The target is a bacterial acylphosphatase, a small enzyme that hydrolyzes acyl phosphates. Its site spans two helices and an adjoining loop, where hydrophobic side chains lie among charged and polar ones.

Target sequence: MREPIRRRYFAKGSVQGVGYRIFALRAAEMLSVKGWVRNLPDGRTVEVVGEADNHTLRAFEGQLRVGPDGALVQILERVDPDEDELLSGFEIRP

The starting design, a 64-residue minibinder, met this site with two helices of its own: DEDEDEELIVVIKFQIMLLRRLRRMRGRRGSRAYKSLRRNAIKYAEYIYEEYKDSPLFKRILRQ

Predicted structure:
């Protein structure tokens, strides 16, 4: 309902190899968040971009902080989004 | 405040969606998917409590 905004996150901790990307995808599908998620090469960071109204993103952030069973999300950093790529759904990226 | 109250409403609606999904999966309680969702719903409830426990709106919701 509200104008969508875009946020970019780095989830840091024990977040790779534990199903974090699928977890983020499912949360985004349930919340209708557009964007993407990918593992970073450092082996301990997952990058997430989400686009939705502000309050929906707040709920999505809560899921990202919780993470799936087996994950340890030590930090969830919010950073400025890269740029104006048009997003049509939520996907896992390489 | 009003912005926090709006956030809380959306967060609670999402928690309710998680619980409804769990209810639809009662025939699969032994599955990994069910157990993962159940744990997620429990952890999200804990997150909501810690995040909003001082909110007057949240306190009113809990009393209902």
């Amino acid at each position: 309902m509200r104008e969508p905004i875009r946020r970019r996150y780095f989830a840091k901790g024990s977040v790779q190899g534990v199903g974090y990307r699928i977890f983020a995808l499912r949360a985004a599908e349930m919340l209708s968040v557009k964007g993407w998620v990918r593992n970073l090469p450092d082996g301990r960071t997952v990058e997430v971009v989400g686009e939705a109204d502000n309050h929906t993103l707040r709920a999505f952030e809560g899921q990202l902080r919780v993470g799936p069973d087996g994950a340890l999300v030590q930090i969830l950093e919010r950073v400025d989004p890269d740029e104006d790529e048009l997003l049509s759904g939520f996907e896992i990226r390489p | 405040d009003e912005d926090e109250d709006e956030e809380l409403i959306v967060v609670i609606k999402f928690q309710i969606m998680l619980l409804r999904r769990l209810r639809r999966m009662r025939g699969r309680r032994g599955s990994r998917a069910y157990k993962s969702l159940r744990r997620n719903a429990i952890k999200y409830a804990e997150y909501i409590y810690e995040e909003y426990k001082d909110s007057p709106l949240f306190k009113r919701i809990l009393r209902q």

All structures and outcomes here were predicted by computation, and none was measured in an experiment. Each round applied its changes to the running best binder, initially the starting design.

## Round 1: D3E/V10A/V11F

In the binder's first helix, Asp3 hydrogen-bonded to target His55, Val10 leaned on the same histidine, and Val11 covered target Ala59. According to the structural model, D3E/V10A/V11F decreased binding to the target. The variant had no reliable placement, so its contacts were unknown. Alanine may have offered the histidine too little surface, but the three changes could not be separated.

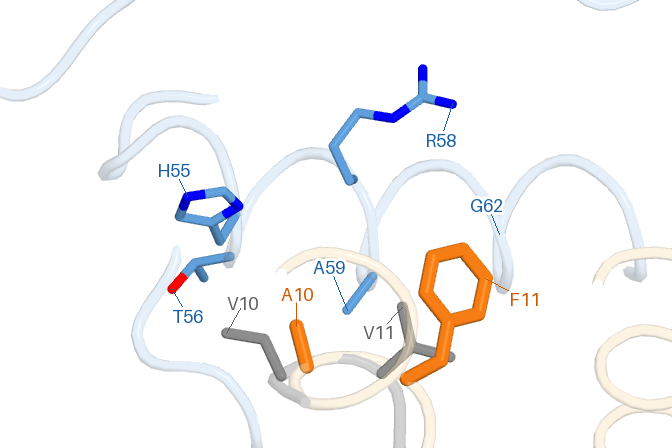
V11F and V10A near target His55, Arg58 and Ala59, with old side chains in gray, new ones in orange and target residues in blue. Only one of the repeated predictions is pictured each time, with dashes for its possible hydrogen bonds; the discussion ignores those that don't recur across predictions.

## Round 2: D3N/V10L/K43L

Binder Asp3 and Val10 both met target His55, while Lys43, in the second helix, lay against target Val66 and hydrogen-bonded to its backbone. These changes, when placed in the running best, shifted predicted binding very unfavorably. No dependable complex emerged. A leucine side chain cannot donate lysine's hydrogen bond, which was one possible cost.

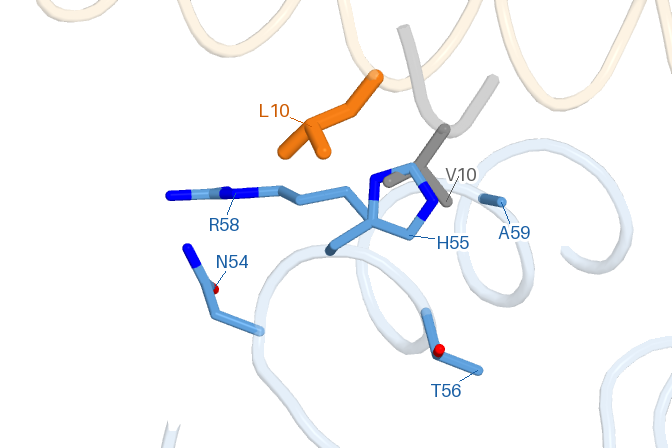
V10L beside target His55, Thr56 and Ala59.

## Round 3: F14T/K43M

Binder Phe14 rested on target Met30, Leu31 and Gln63, and Lys43 held target Val66. Following F14T/K43M, the binder was predicted to bind far more weakly, and its position became uncertain. Polar threonine plausibly suited the greasy patch poorly, while methionine kept much of lysine's length without its charged tip.

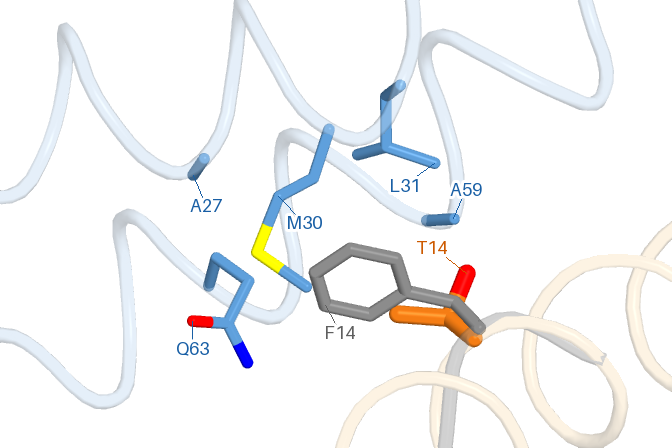
F14T, overlaid on the earlier design's pose, with target Met30, Leu31 and Gln63.

## Round 4: E6K/Y44W

Binder Glu6 touched and hydrogen-bonded to target His55. Binder Tyr44 lay over target Gly62 and Gln63 and hydrogen-bonded to the backbone of Ala59. With E6K/Y44W in place, modelled binding was much weaker than for the running best. The binder could not be placed with confidence. Both original hydrogen-bonding groups were gone, perhaps with nothing in this variant to compensate.

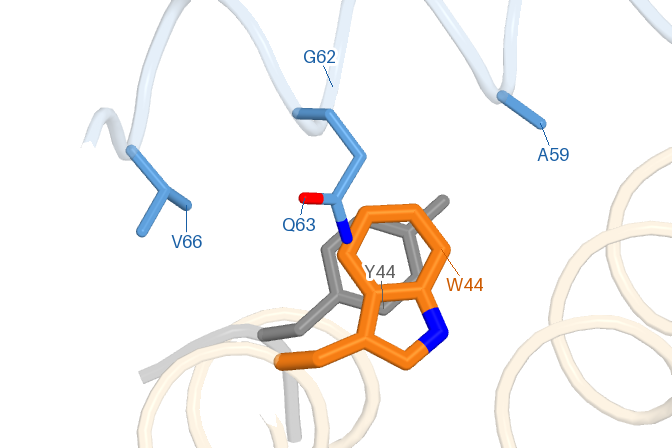
Y44W among target Ala59, Gly62, Gln63 and Val66.

## Round 5: V10A/M17I/Y44R

Binder Val10 touched target His55, Met17 touched target Met30, and Tyr44 covered target Gly62 and Gln63. According to the model, the three changes greatly decreased binding. No trustworthy contacts could be read. Glycine leaves a flat opening on a helix, and flexible, charged arginine probably covered it less well than an aromatic ring.

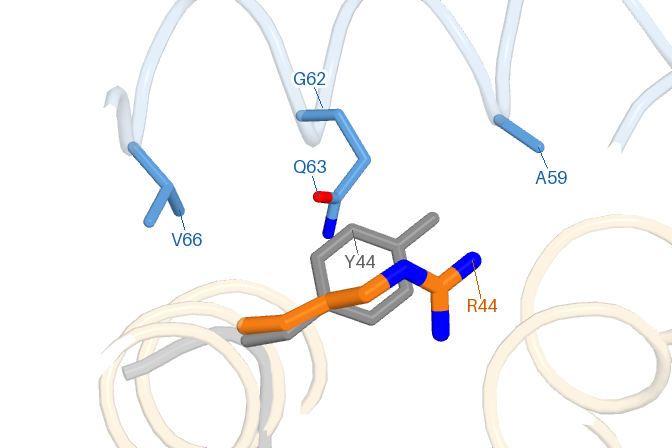
Y44R, superimposed on the earlier design's pose, near target Gly62 and Gln63.

## Round 6: V11L/F14Y/Y44W

At the center of the interface, binder Val11 met target Ala59, Phe14 met target Met30, Leu31 and Gln63, and Tyr44 spanned target Ala59, Gly62 and Gln63. Introduced together, these changes moved computed binding sharply downward and left the docking unresolved. All three side chains grew, so a mismatch in shape was possible, though no single change could be blamed.

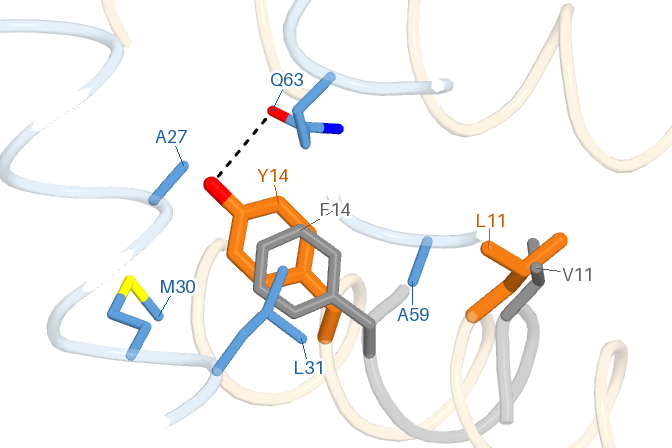
F14Y and V11L facing target Met30, Leu31, Ala59 and Gln63.

## Round 7: E6D/E7Q/N40Q

Binder Glu6 and Glu7 contacted target His55, and Glu7 also formed a salt bridge with target Arg58. Binder Asn40 touched target Phe23 and hydrogen-bonded to target Gln63. Following E6D/E7Q/N40Q, the binder was expected to bind much more weakly. Its orientation was unclear, but neutral glutamine at position 7 could not keep the salt bridge, a likely contributor.

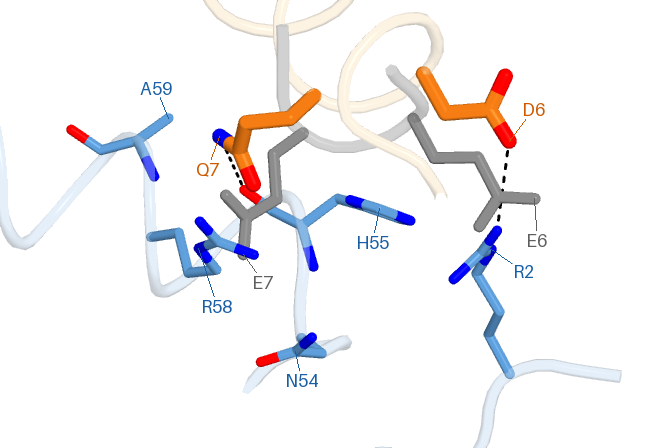
E7Q and E6D near target His55 and Arg58.

## Round 8: L18M/K43D/Y52N

Binder Leu18 sat against target Met30 and Lys43 against target Val66, while Tyr52 only grazed target Arg58. With these changes in place, predicted binding was far weaker than for the running best. The model settled on no clear arrangement. Aspartate shortened position 43 and reversed its charge, which may have repelled Asp69 in the target's loop.

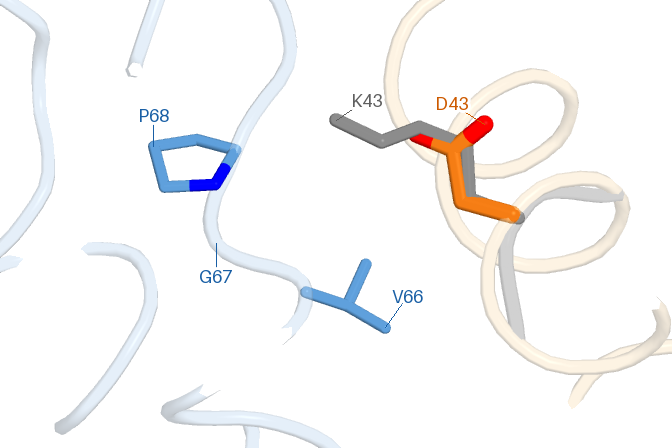
K43D, laid over the earlier design's pose, beside target Val66, Gly67 and Pro68.

## Round 9: F14V/E46R

Binder Phe14 covered target Met30, Leu31 and Gln63, whereas Glu46 had no lasting contact with the target. According to the structural model, F14V/E46R decreased binding greatly, leaving no reliable complex to inspect. This design may have depended on the ring's bulk, or the charge reversal at position 46 may have acted indirectly.

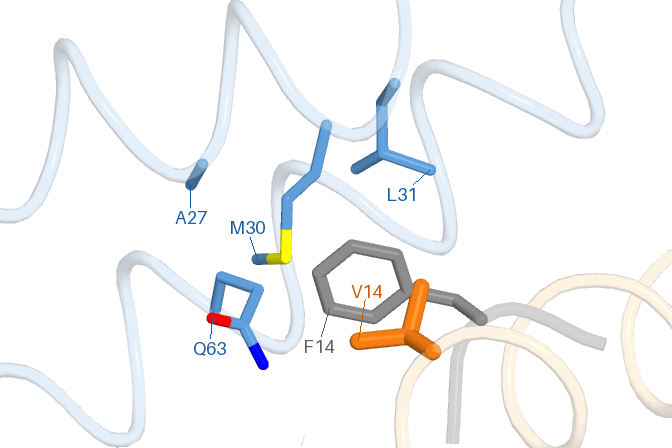
F14V opposite target Ala27, Met30, Leu31 and Gln63.

## Round 10: V10A/M17A/L18Y

Binder Val10 leaned on target His55, and Met17 and Leu18 shared target Met30. These changes, when placed in the running best, shifted predicted binding unfavorably. The new contacts were uncertain. The alanines removed hydrophobic surface, and a rigid tyrosine may have been a poor substitute around the target's methionine.

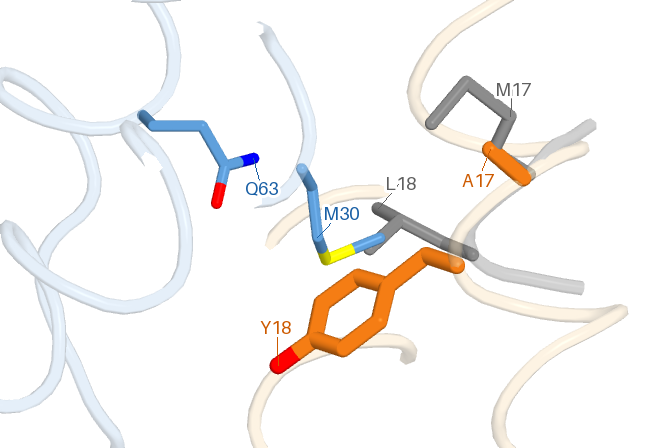
L18Y and M17A with target Met30 and Gln63.

## Round 11: R21Y/R39M

Binder Arg21 just brushed target Met30, and Arg39 lay against target Asp69 in a salt bridge. Following R21Y/R39M, the binder was predicted to bind about as strongly as before. Tyr21 found no stable partner, while Met39 still touched the aspartate without pairing charges. The salt bridge therefore seemed dispensable, as ion pairs exposed to water often are. The starting design remained the running best.

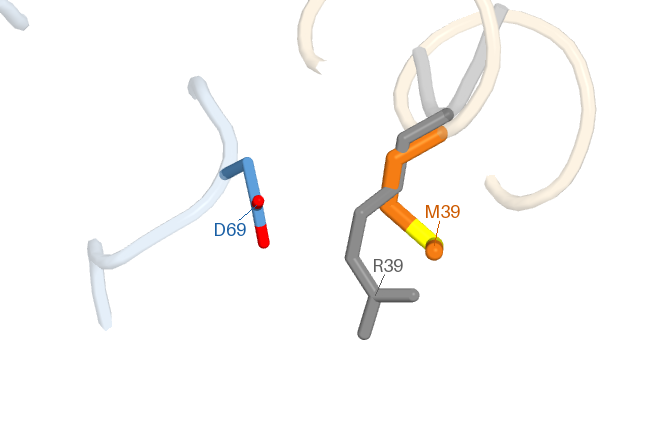
R39M next to target Asp69.

## Round 12: E6K/V11F/Y44W

Binder Glu6 hydrogen-bonded to target His55, Val11 touched target Ala59, and Tyr44 bonded to that alanine's backbone while covering target Gly62 and Gln63. With E6K/V11F/Y44W in place, predicted binding was stronger than for the running best, and all three changes were carried forward.

Lys6 stayed against target His55 without the hydrogen bond. Phe11 reached target Arg58 as well as Ala59, and Trp44 spread over target Ala59, Gly62 and Gln63. Elsewhere, binder Phe14 gained contact with target Ala27, while Asn40 and Lys43 lost their hydrogen bonds to the target. Broader packing apparently outweighed the lost bonds.

This variant differed from that of round 4 only by V11F, so phenylalanine made the difference in this setting. Yet V11F had been part of a losing set in round 1, suggesting that its value depended on its neighbors, perhaps on sharing the alanine's surface with Trp44.

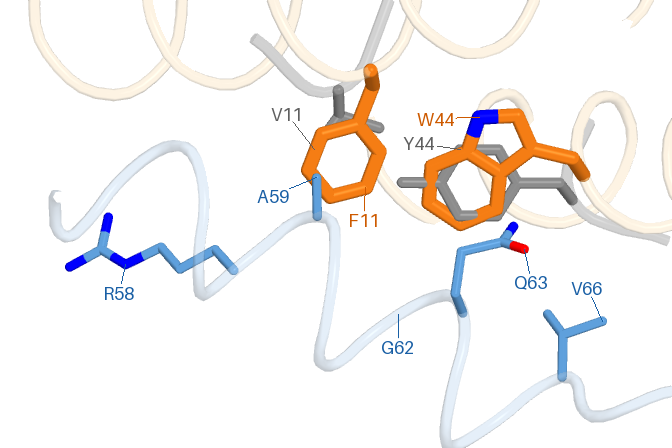
Y44W and V11F along target Arg58, Ala59, Gly62 and Gln63.

## Round 13: F11V/K43R

In the new running best, binder Phe11 covered target Arg58 and Ala59, while Lys43 touched target Val66 and formed a salt bridge with target Asp69. According to the model, F11V/K43R greatly decreased binding, and no convincing placement remained. Restoring valine recreated the combination from round 4, which probably accounted for much of the loss. The arginine's own effect stayed unknown.

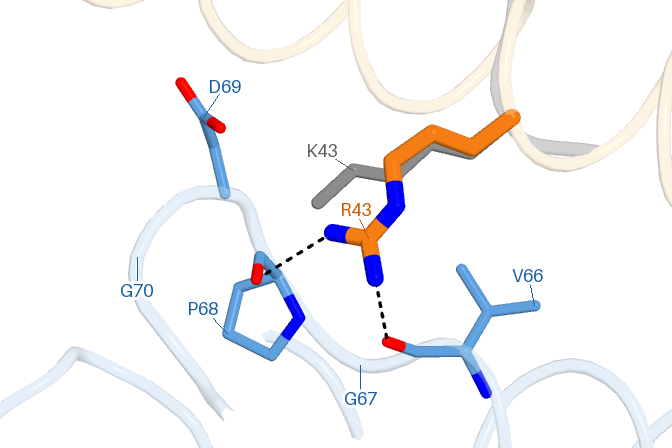
K43R beside target Val66, Pro68 and Asp69.

## Round 14: D3W/N40V

Binder Asp3 now only skimmed target His55, and Asn40 rested on target Phe23. Added to the running best, D3W/N40V shifted computed binding very unfavorably. There were no dependable contacts to explain this. Aspartate often stabilizes the start of a helix and valine is a weak helix former, so the binder's own structure may have suffered.

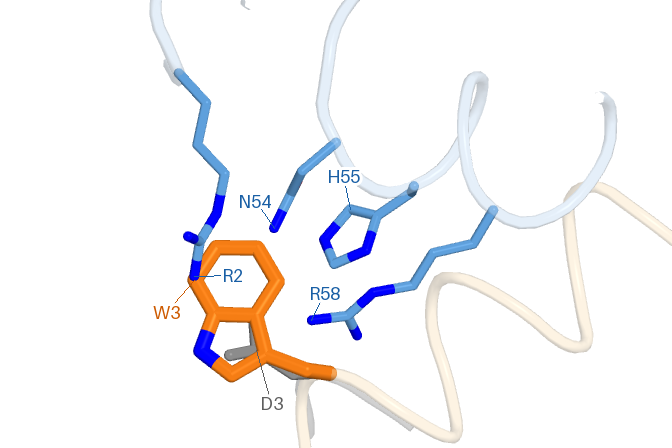
D3W, overlaid on the earlier design's pose, near target Arg2, Asn54, His55 and Arg58.

## Round 15: D3E/F11L

Binder Asp3 lay at the fringe of target His55, and Phe11 lay across target Arg58 and Ala59. Following D3E/F11L, the binder was predicted to bind far more weakly, with no well-defined orientation. Because D3E kept the charge at a marginal contact, F11L was the likelier cause. Leucine is hydrophobic but lacks the flat face that can lie along an arginine.

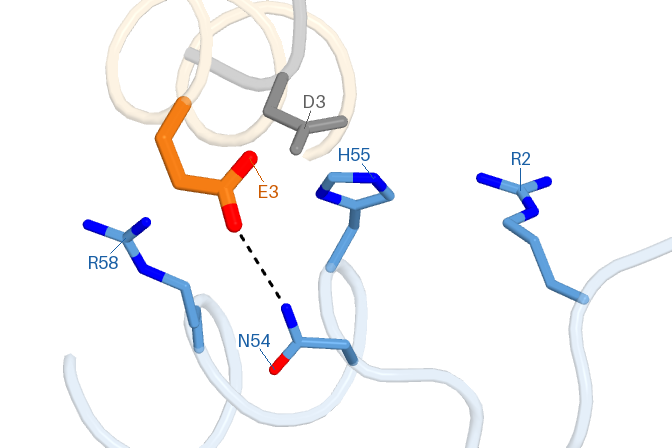
D3E near target Asn54, His55 and Arg58.

## Round 16: F14V/N40Q

Binder Phe14 contacted target Ala27, Met30, Leu31 and Gln63, and Asn40 contacted target Phe23. With F14V/N40Q in place, modelled binding was much stronger than for the running best, and both changes were kept.

Val14 retained target Met30 and Leu31, Gln40 stayed on target Phe23, and binder Val10 gained contact with target Ala59. These contacts alone did not explain so large a gain. Each change had also appeared in a losing set, in rounds 9 and 7. Possibly, once Phe11 and Trp44 supplied bulk, a smaller residue at position 14 let the helices settle better, but neither change was tested alone.

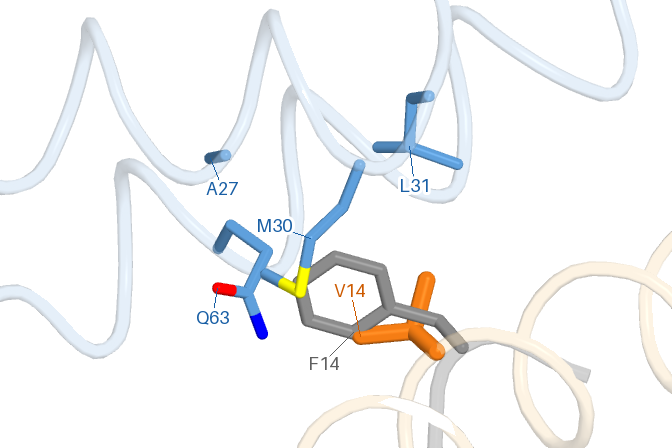
F14V with target Ala27, Met30, Leu31 and Gln63.

## Round 17: D3I/K6R/V14I

Binder Asp3 scarcely reached target His55, Lys6 lay against it, and Val14 met target Met30 and Leu31. According to the structural model, these changes decreased binding severely. The resulting geometry was uncertain. Isoleucine may have fitted the patch awkwardly, though losing aspartate near the helix start or altering position 6 could equally have mattered.

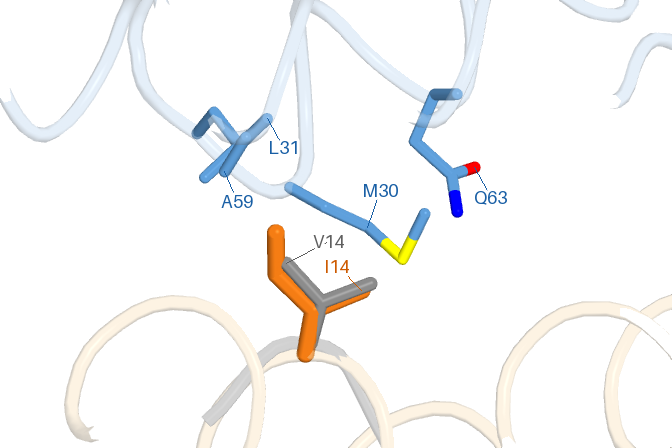
V14I, superimposed on the earlier design's pose, facing target Met30, Leu31, Ala59 and Gln63.

## Round 18: E7R/Q40H/Y52W

Binder Glu7 touched target His55 and paired with target Arg58, Gln40 rested on target Phe23, and Tyr52 made no persistent contact. These changes, when placed in the running best, shifted predicted binding very unfavorably. No reliable complex was obtained. E7R likely turned attraction to the target's arginine into repulsion, in keeping with the loss seen when round 7 neutralized this position.

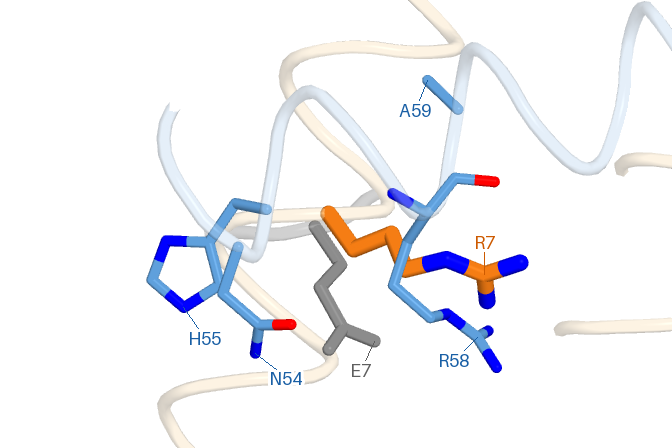
E7R, laid over the earlier design's pose, beside target His55 and Arg58.

## What this target wants

The best design came from round 16. It carried E6K/V11F/F14V/N40Q/Y44W and was predicted to bind far more strongly than the starting design, with a confidently modelled interface.

Final sequence: DEDEDKELIVFIKVQIMLLRRLRRMRGRRGSRAYKSLRRQAIKWAEYIYEEYKDSPLFKRILRQ

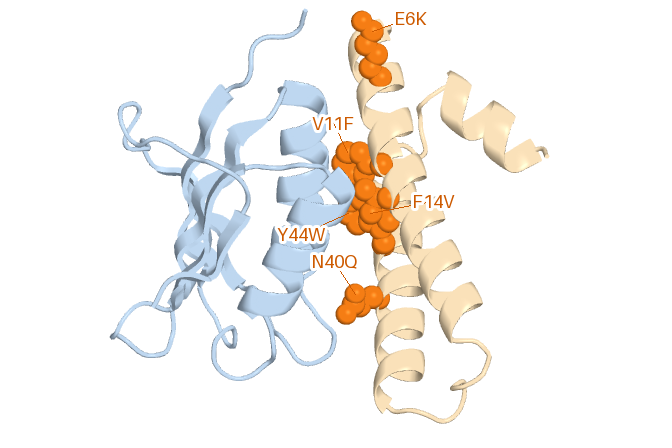
The whole final complex, with the target in pale blue, the binder in pale orange and side chains that differ from the start as orange spheres.

The predictions favor a pair of aromatic residues at the center: binder Phe11 over target Arg58 and Ala59, and binder Trp44 over target Gly62, Gln63 and Val66, with binder Tyr47 alongside. With that pair present, they favor a small hydrophobic valine at position 14, against target Met30 and Leu31, together with glutamine at position 40, against target Phe23. Hydrophobic binder residues complete the surface, with Val10 on target Ala59 and Met17 and Leu18 around target Met30.

At the edges, the favored design keeps acidic Glu7 and Glu51 by target Arg58, Lys6 on target His55, and Lys43 by target Val66 and Asp69. The charge of binder Arg39 appears less important.

The predictions argue against removing the negative charge at position 7, replacing Lys43, putting arginine at position 44, or pairing Trp44 with an aliphatic residue at position 11. These are inferences from grouped changes. Since the same change could lose in one combination and win in another, the central side chains are best chosen together.